# Side-chain changes in a minibinder for 7,8-dihydro-8-oxoguanine triphosphatase

The target is 7,8-dihydro-8-oxoguanine triphosphatase from Sulfolobaceae.

Target sequence: MRFMETCLGVVKRGDFFLFIRKLRGIGTGYINSAGGKLRDTETPRECVERELYEELGIRVLSSERVGKIEFLYGQEKYLMHVYLVTEFEGIPRASEEGIPMWLKEPPYEEMWQDDKIWLPKVLAGEKVDCKFYFSSDWKEFFGGECKSLTEFT

Starting minibinder sequence: DMEELRLFKEIEKIIERPPEEAFESAKEFIKTSDSSAMLSFLVMQFVSALPEEKEFSKELFEMLDAK

Here is the predicted structure of the unmutated complex.
Amino acid sequence: MRFMETCLGVVKRGDFFLFIRKLRGIGTGYINSAGGKLRDTETPRECVERELYEELGIRVLSSERVGKIEFLYGQEKYLMHVYLVTEFEGIPRASEEGIPMWLKEPPYEEMWQDDKIWLPKVLAGEKVDCKFYFSSDWKEFFGGECKSLTEFT
Amino acid sequence: DMEELRLFKEIEKIIERPPEEAFESAKEFIKTSDSSAMLSFLVMQFVSALPEEKEFSKELFEMLDAK
């Protein structure tokens, strides 16, 4: 089973959450949180900090690990580390890569199908450990499960 | 969508103006637009770009909430 690690930053300010409508690459047209692949020398938190800077131009000041999500698609495996970002500097910028969007509610109909299962839990203050199943081409979602955690060890 | 990108880039230009001009332009945009996403974007961008203008931001949030 092939293994890959990624990071994701869910950004909150007041009653609003920051998402990106993707204009390039995988997921073009979908709305996502900022994130990407971990580099060999990065912690998941450092990955979130780098990706938010690269994709949105914002500098993370405060974040908390809130999720660990495993994706199985075909015979491949993907681990995603999720952070809630509550303090940052800078102005999110629209670019040819994506358009930042400040929304009170996640637009689940324009997001990946697993998001509607785990994201509401994270936004309600829970920490999650989830596993989801997709087809090898990511076109079919086969469901999954989430466990709520008190803390990450 | 490239037109969506263009519209959001126009909003970014509003917040790049001097604070009082940005505030007046933001108020006019809120009064004349029905796009919830663009209004939320404008107000949140204002807060990010002009963090010292707390009274302006408070008024913009109040206007946004009234719609």

All structures here are computer models, and all binding effects are predicted from them rather than measured.

## E4R/A49G/F61Y

The first variant, E4R/A49G/F61Y, is predicted to bind much worse than the starting design, which remains the current lead. In the lead, binder E4 forms a salt bridge with target R21, while binder A49 and F61 rest against target I91 and F16, respectively. The variant cannot be placed reliably on the target. Arginine facing R21 could be repelled, but any of the three changes may contribute.

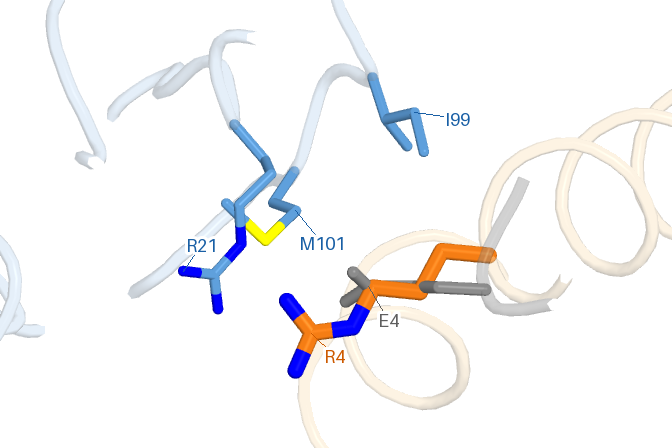
Binder change E4R, with the old side chain in gray, the new one in orange, and target R21, I99 and M101 in blue. The close-ups each come from a single predicted structure, whose polar contacts are dashed; the text follows the consensus of the predictions, so the two can differ.

## I15E

I15E is expected to reduce affinity sharply. Binder I15, on helix 1, only grazes target I91, yet replacing it leaves the binding mode uncertain. So light a contact hardly explains the loss. The carboxylate may be poorly hydrated here, or the isoleucine may support the binder's own fold.

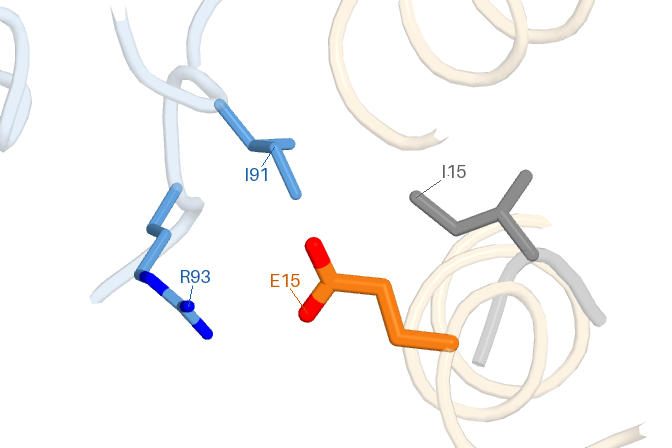
Binder I15E, overlaid on the lead's pose, with target I91 and R93.

## E12A

With E12A, predicted binding is reduced. Binder E12, on helix 1, hydrogen-bonds to the backbone of A94 in a target loop. Alanine's methyl group cannot make that bond, which may be why the variant has no dependable modelled position.

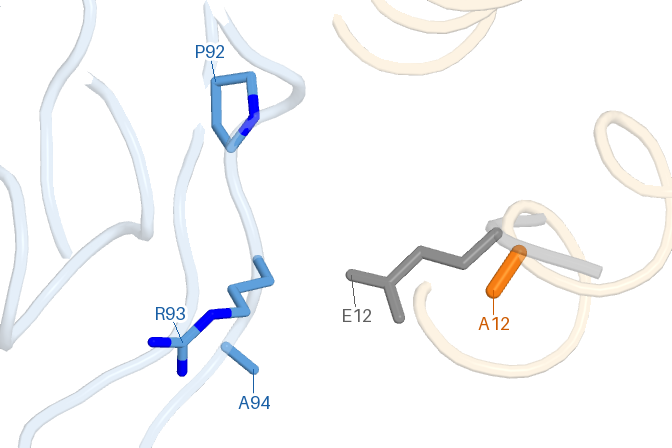
Binder E12A beside target P92, R93 and A94.

## D1Q/E4I/L5H

The calculation strongly disfavors D1Q/E4I/L5H. Binder D1 is peripheral, but L5 nestles among target L23, A94, S95, E96 and I99. A polar histidine may fit there poorly, and isoleucine cannot keep the E4 salt bridge to target R21. No trustworthy complex emerges, and the effects cannot be separated.

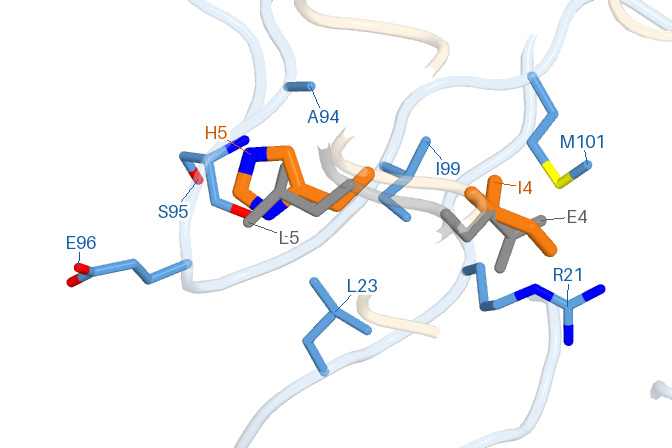
Binder L5H and E4I, overlaid on the lead's pose, with target R21, L23, A94, S95, E96, I99 and M101.

## Q45D

Q45D brings a predicted loss. From helix 3, binder Q45 hydrogen-bonds to target W102 and the backbone of target P92. The variant's placement is uncertain, but aspartate is shorter and lacks the amide's donor group, so it probably cannot serve both partners.

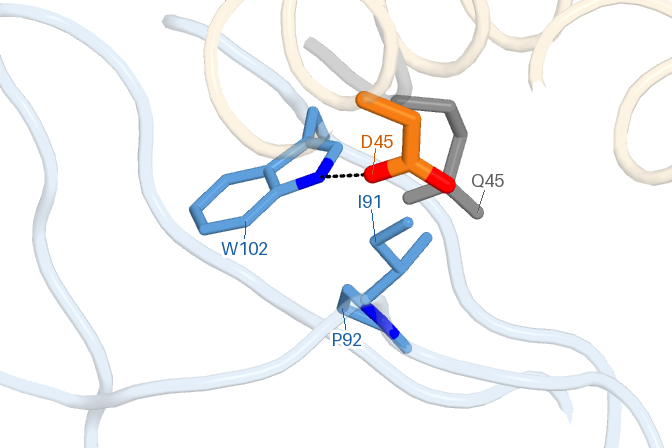
Binder Q45D with target I91, P92 and W102.

## E12R

Predicted binding falls steeply with E12R, and no reliable arrangement is found. Arginine cannot replace glutamate as a hydrogen-bond acceptor for the backbone of target A94. It also brings bulk and positive charge near target R93, which could explain why it fares worse than alanine.

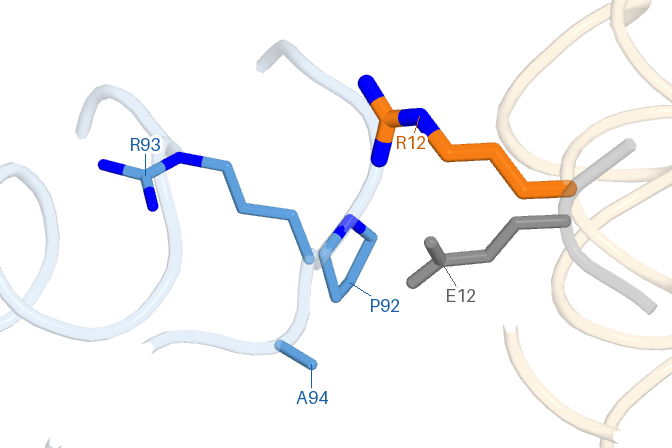
Binder E12R near target P92, R93 and A94.

## S40L

S40L leaves predicted binding essentially unchanged. Binder S40, on helix 3, touches target F16, and leucine extends that contact to W102 and L103 on the target's strands. Binder F41 and Q45 also gain packing against W102, but on helix 1, L5 and K9 lose some of theirs. These shifts may cancel, and the change is not kept.

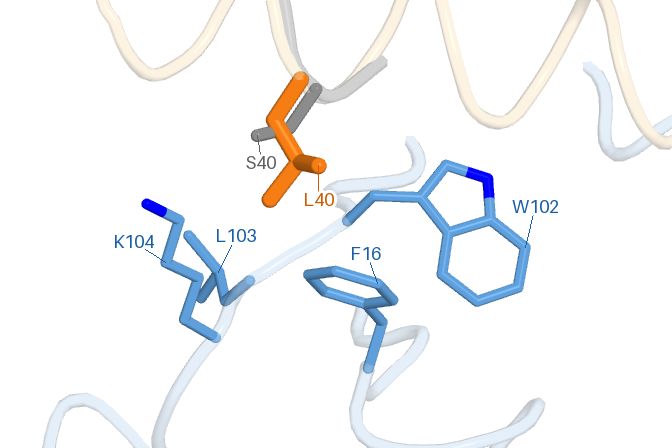
Binder S40L with target F16, W102, L103 and K104.

## E4L

The calculation is roughly indifferent to E4L, so the lead stays. Leucine keeps the contact with target I99 but gives up the salt bridge to target R21, while binder L5 loses touch with target L23. The bridge thus appears dispensable, perhaps because pairing charges costs them favorable interactions with water.

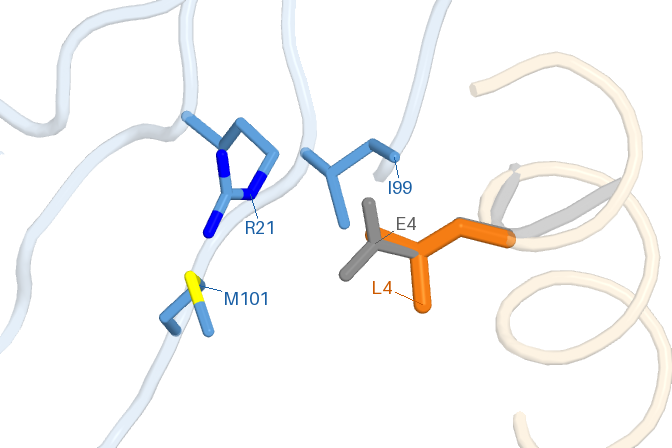
Binder E4L beside target R21, I99 and M101.

## S40W

S40W is predicted to bind about as well as the lead and is not adopted. Tryptophan still meets target F16 and also reaches target K104, but binder Q45 loses its hydrogen bond to target W102. As with leucine, new contact here seems to be offset elsewhere.

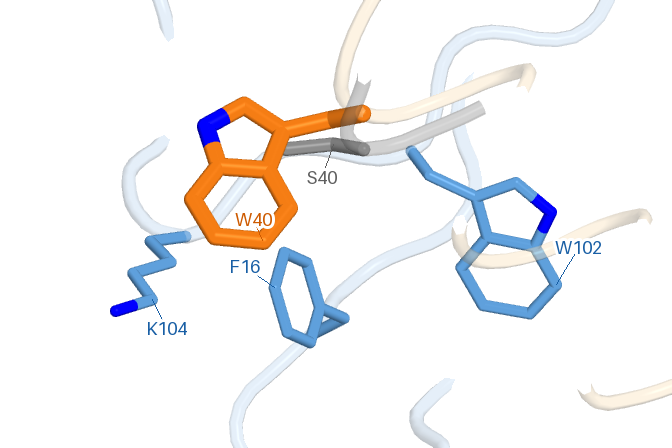
Binder S40W with target F16, W102 and K104.

## K9E

K9E is expected to reduce affinity. Binder K9, on helix 1, lies against target A94 and hydrogen-bonds to its backbone. The variant has no well-defined binding mode, plausibly because glutamate cannot donate a hydrogen bond as lysine does.

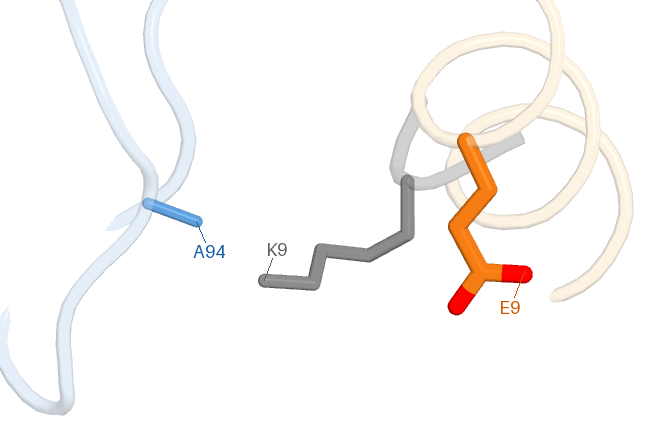
Binder K9E next to target A94.

## Q45E/S48G/A49L

A large predicted loss follows from Q45E/S48G/A49L, all on helix 3. Glutamate removes the donor group that binder Q45 offers the backbone of target P92, and glycine removes the S48 hydrogen bond to target R13. Leucine may crowd target I91 where alanine fits. Without a credible model of the complex, each remains only a possible cause.

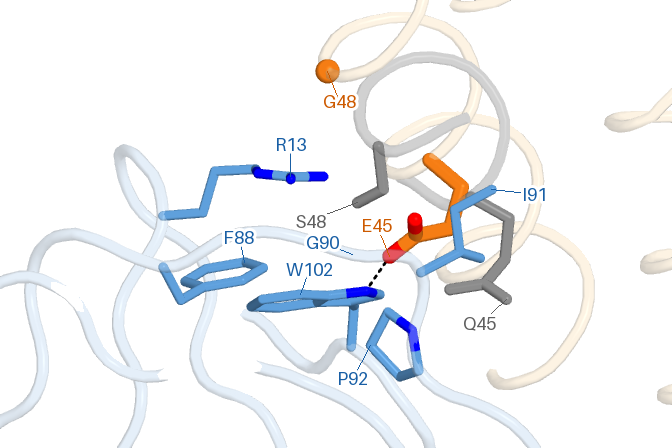
Binder Q45E and S48G with target R13, F88, G90, I91, P92 and W102.

## S48L

S48L is expected to enhance affinity greatly, and this variant becomes the current lead. Serine's hydrogen bond to target R13 gives way to leucine packing against target F88 and W102, and binder F8 gains contact with target M101. Covering aromatic surface with a nonpolar side chain is probably worth more here than the polar bond it replaces.

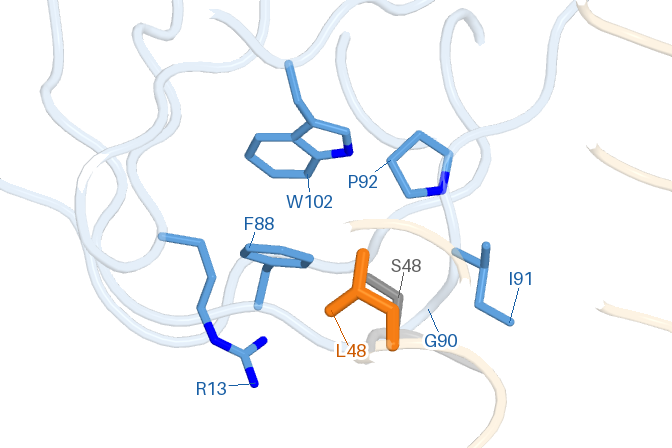
Binder S48L among target R13, F88, G90, I91, P92 and W102.

## D1Y/E4W/E12I

Added to the S48L lead, D1Y/E4W/E12I is strongly disfavored by the calculation. Binder Y1 meets target L23, and binder W4 lies against target I99 and M101. However, the salt bridge to target R21 disappears, binder I12 finds no stable partner, and binder L5 loses much of its packing. The lost E12 hydrogen bond is a reasonable suspect given E12A, though this variant does not isolate it.

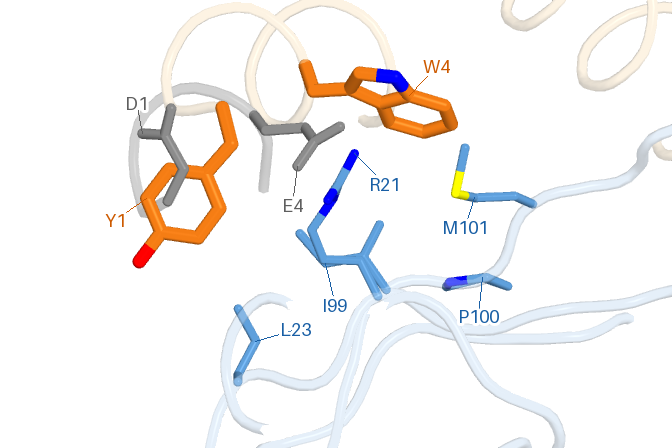
Binder E4W and D1Y with target R21, L23, I99, P100 and M101.

## S40I

S40I is predicted to bind far worse. In the current lead, binder S40 has acquired a hydrogen bond to the backbone of target W102. Isoleucine touches target F16 and W102 but cannot make that bond, and binder F8 loses target M101. Leucine and tryptophan may be tolerated in the starting design because it has no such bond to lose. Isoleucine's branching near the backbone could also fit poorly.

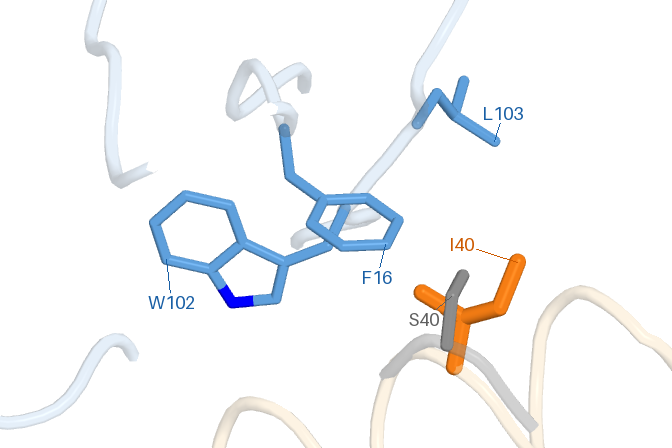
Binder S40I beside target F16, W102 and L103.

## L5E/K9I/E12Y

With L5E/K9I/E12Y, predicted binding is greatly reduced. In the lead, these helix 1 positions all engage target A94, L5 through packing and K9 and E12 through hydrogen bonds to its backbone. The variant cannot be positioned with confidence. Putting a charge in leucine's largely nonpolar site while replacing the polar partners probably loosens the hold on this loop.

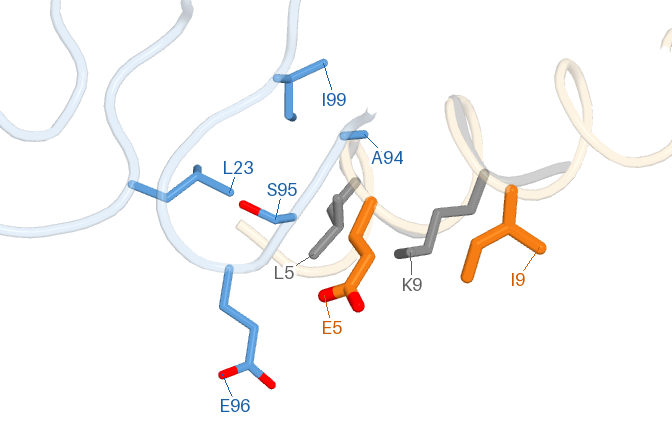
Binder L5E and K9I, overlaid on the lead's pose, with target L23, A94, S95, E96 and I99.

## D1H/E16D/A37R

D1H/E16D/A37R yields a predicted gain, and all three changes join S48L in the current lead. Binder A37 scarcely reaches target L103, whereas R37 lies along it and forms a salt bridge with target E110, despite approaching the like charge of target R21. Binder H1 now contacts R21, D16 preserves the salt bridge that E16 makes with target R93, and binder E4 gains contact with target M101. The new charge pair is an appealing explanation, but the credit belongs to the set.

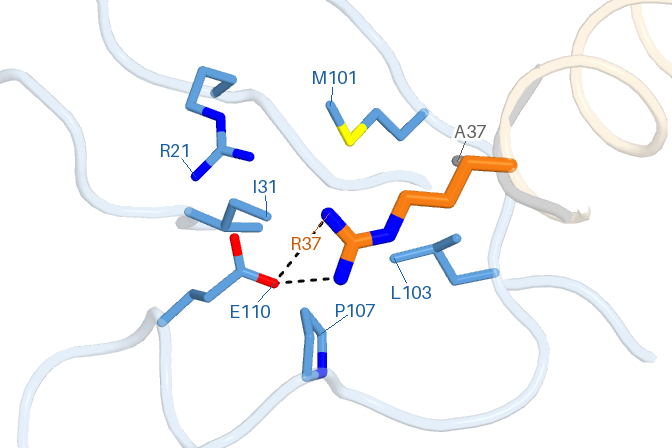
Binder A37R with target R21, I31, M101, L103, P107 and E110.

## L48Q

The calculation disfavors L48Q. Glutamine hydrogen-bonds to target R13 and the G90 backbone and touches target F88 and I91, but it loses leucine's contact with target W102. As with serine, polar bonds at this position seem a poor substitute for nonpolar cover across the aromatic rings.

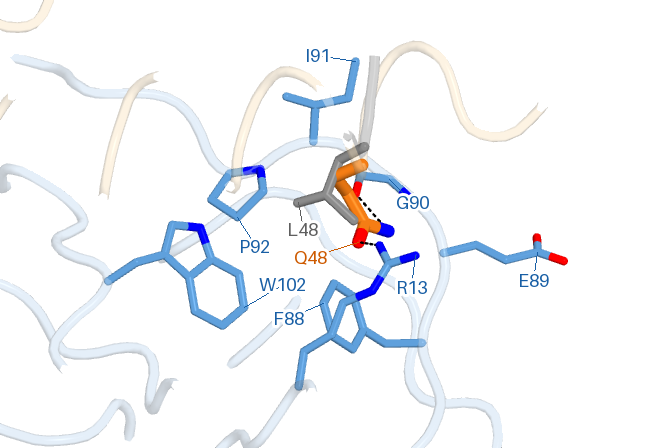
Binder L48Q among target R13, F88, E89, G90, I91, P92 and W102.

## L5M/E12Y/M44Y

L5M/E12Y/M44Y is expected to reduce affinity severely. Binder M44 fits against target R13, F16 and W102, where a rigid tyrosine might clash. The other changes reshape the side chain beside target L23 and I99 and remove the carboxylate that bonds to target A94. The modelled complex is too uncertain to show which matters most.

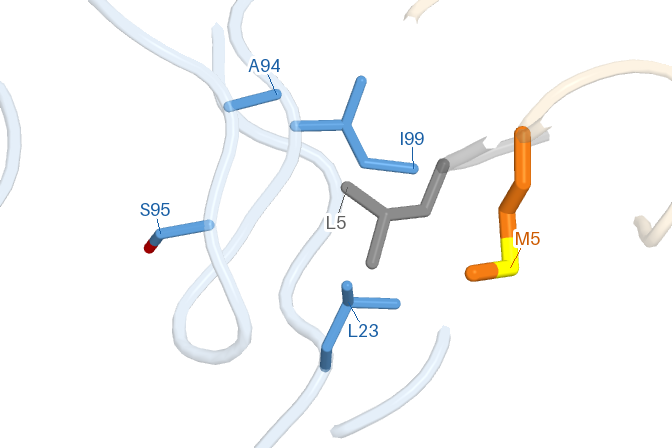
Binder L5M, overlaid on the lead's pose, with target L23, A94, S95 and I99.

## F41T

Predicted binding is improved by F41T, which is carried forward. Binder F41, on helix 3, leans on target P100, whereas threonine touches target M101 and hydrogen-bonds to the backbone of target W102. Binder F8 gains contact with target R93, A94 and P100, although binder E4 and L5 shed some packing. The smaller side chain may both satisfy an exposed backbone group and make room for F8.

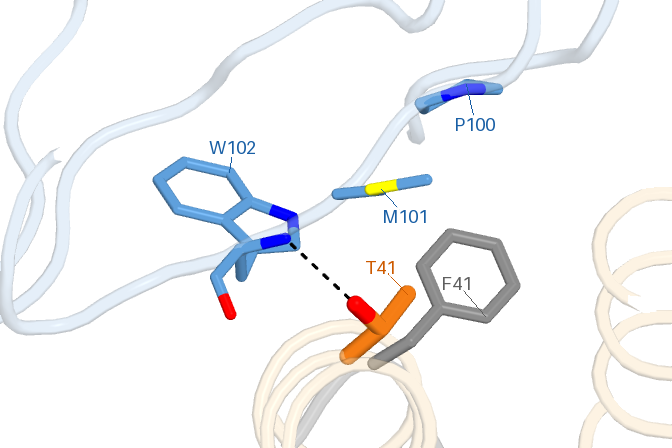
Binder F41T with target P100, M101 and W102.

## The final design: D1H/E16D/A37R/F41T/S48L

The best design overall carries D1H/E16D/A37R/F41T/S48L. It is predicted to bind far better than the starting design, and its interface is modelled with confidence.

Final sequence: HMEELRLFKEIEKIIDRPPEEAFESAKEFIKTSDSSRMLSTLVMQFVLALPEEKEFSKELFEMLDAK

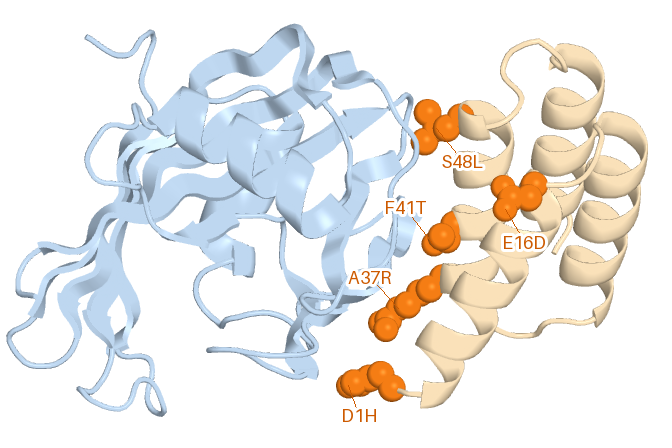
The final complex, with the target in pale blue, the binder in pale orange, and side chains that differ from the start as orange spheres.

## What this target wants from a binder

The predictions favor an interface built around target W102 and its aromatic neighbors F16 and F88. On binder helix 3, position 48 prefers nonpolar leucine to serine or glutamine. M44, with F61 from helix 4, covers target F16, though neither is changed on its own.

Beside this packing, the models favor polar side chains that reach the target's backbone: small hydroxyl residues at binder 40 and 41 for target W102, and glutamine at 45 for target P92. Binder R37 pairs with target E109 and E110 in the final model, but its predicted benefit is seen only together with H1 and D16.

On helix 1, nonpolar L5 and F8 cover target I99, and position 4 accepts glutamate or leucine. The calculations also favor keeping binder K9, E12 and I15, although none is among the final model's main contacts.

The changes to avoid, by these predictions, are charge reversals at binder 9 or 12, alanine at 12, acidic residues at 15 or 45, and isoleucine at 40. Extra bulk or an extra hydrogen bond is best judged by the contacts it displaces as well as those it adds.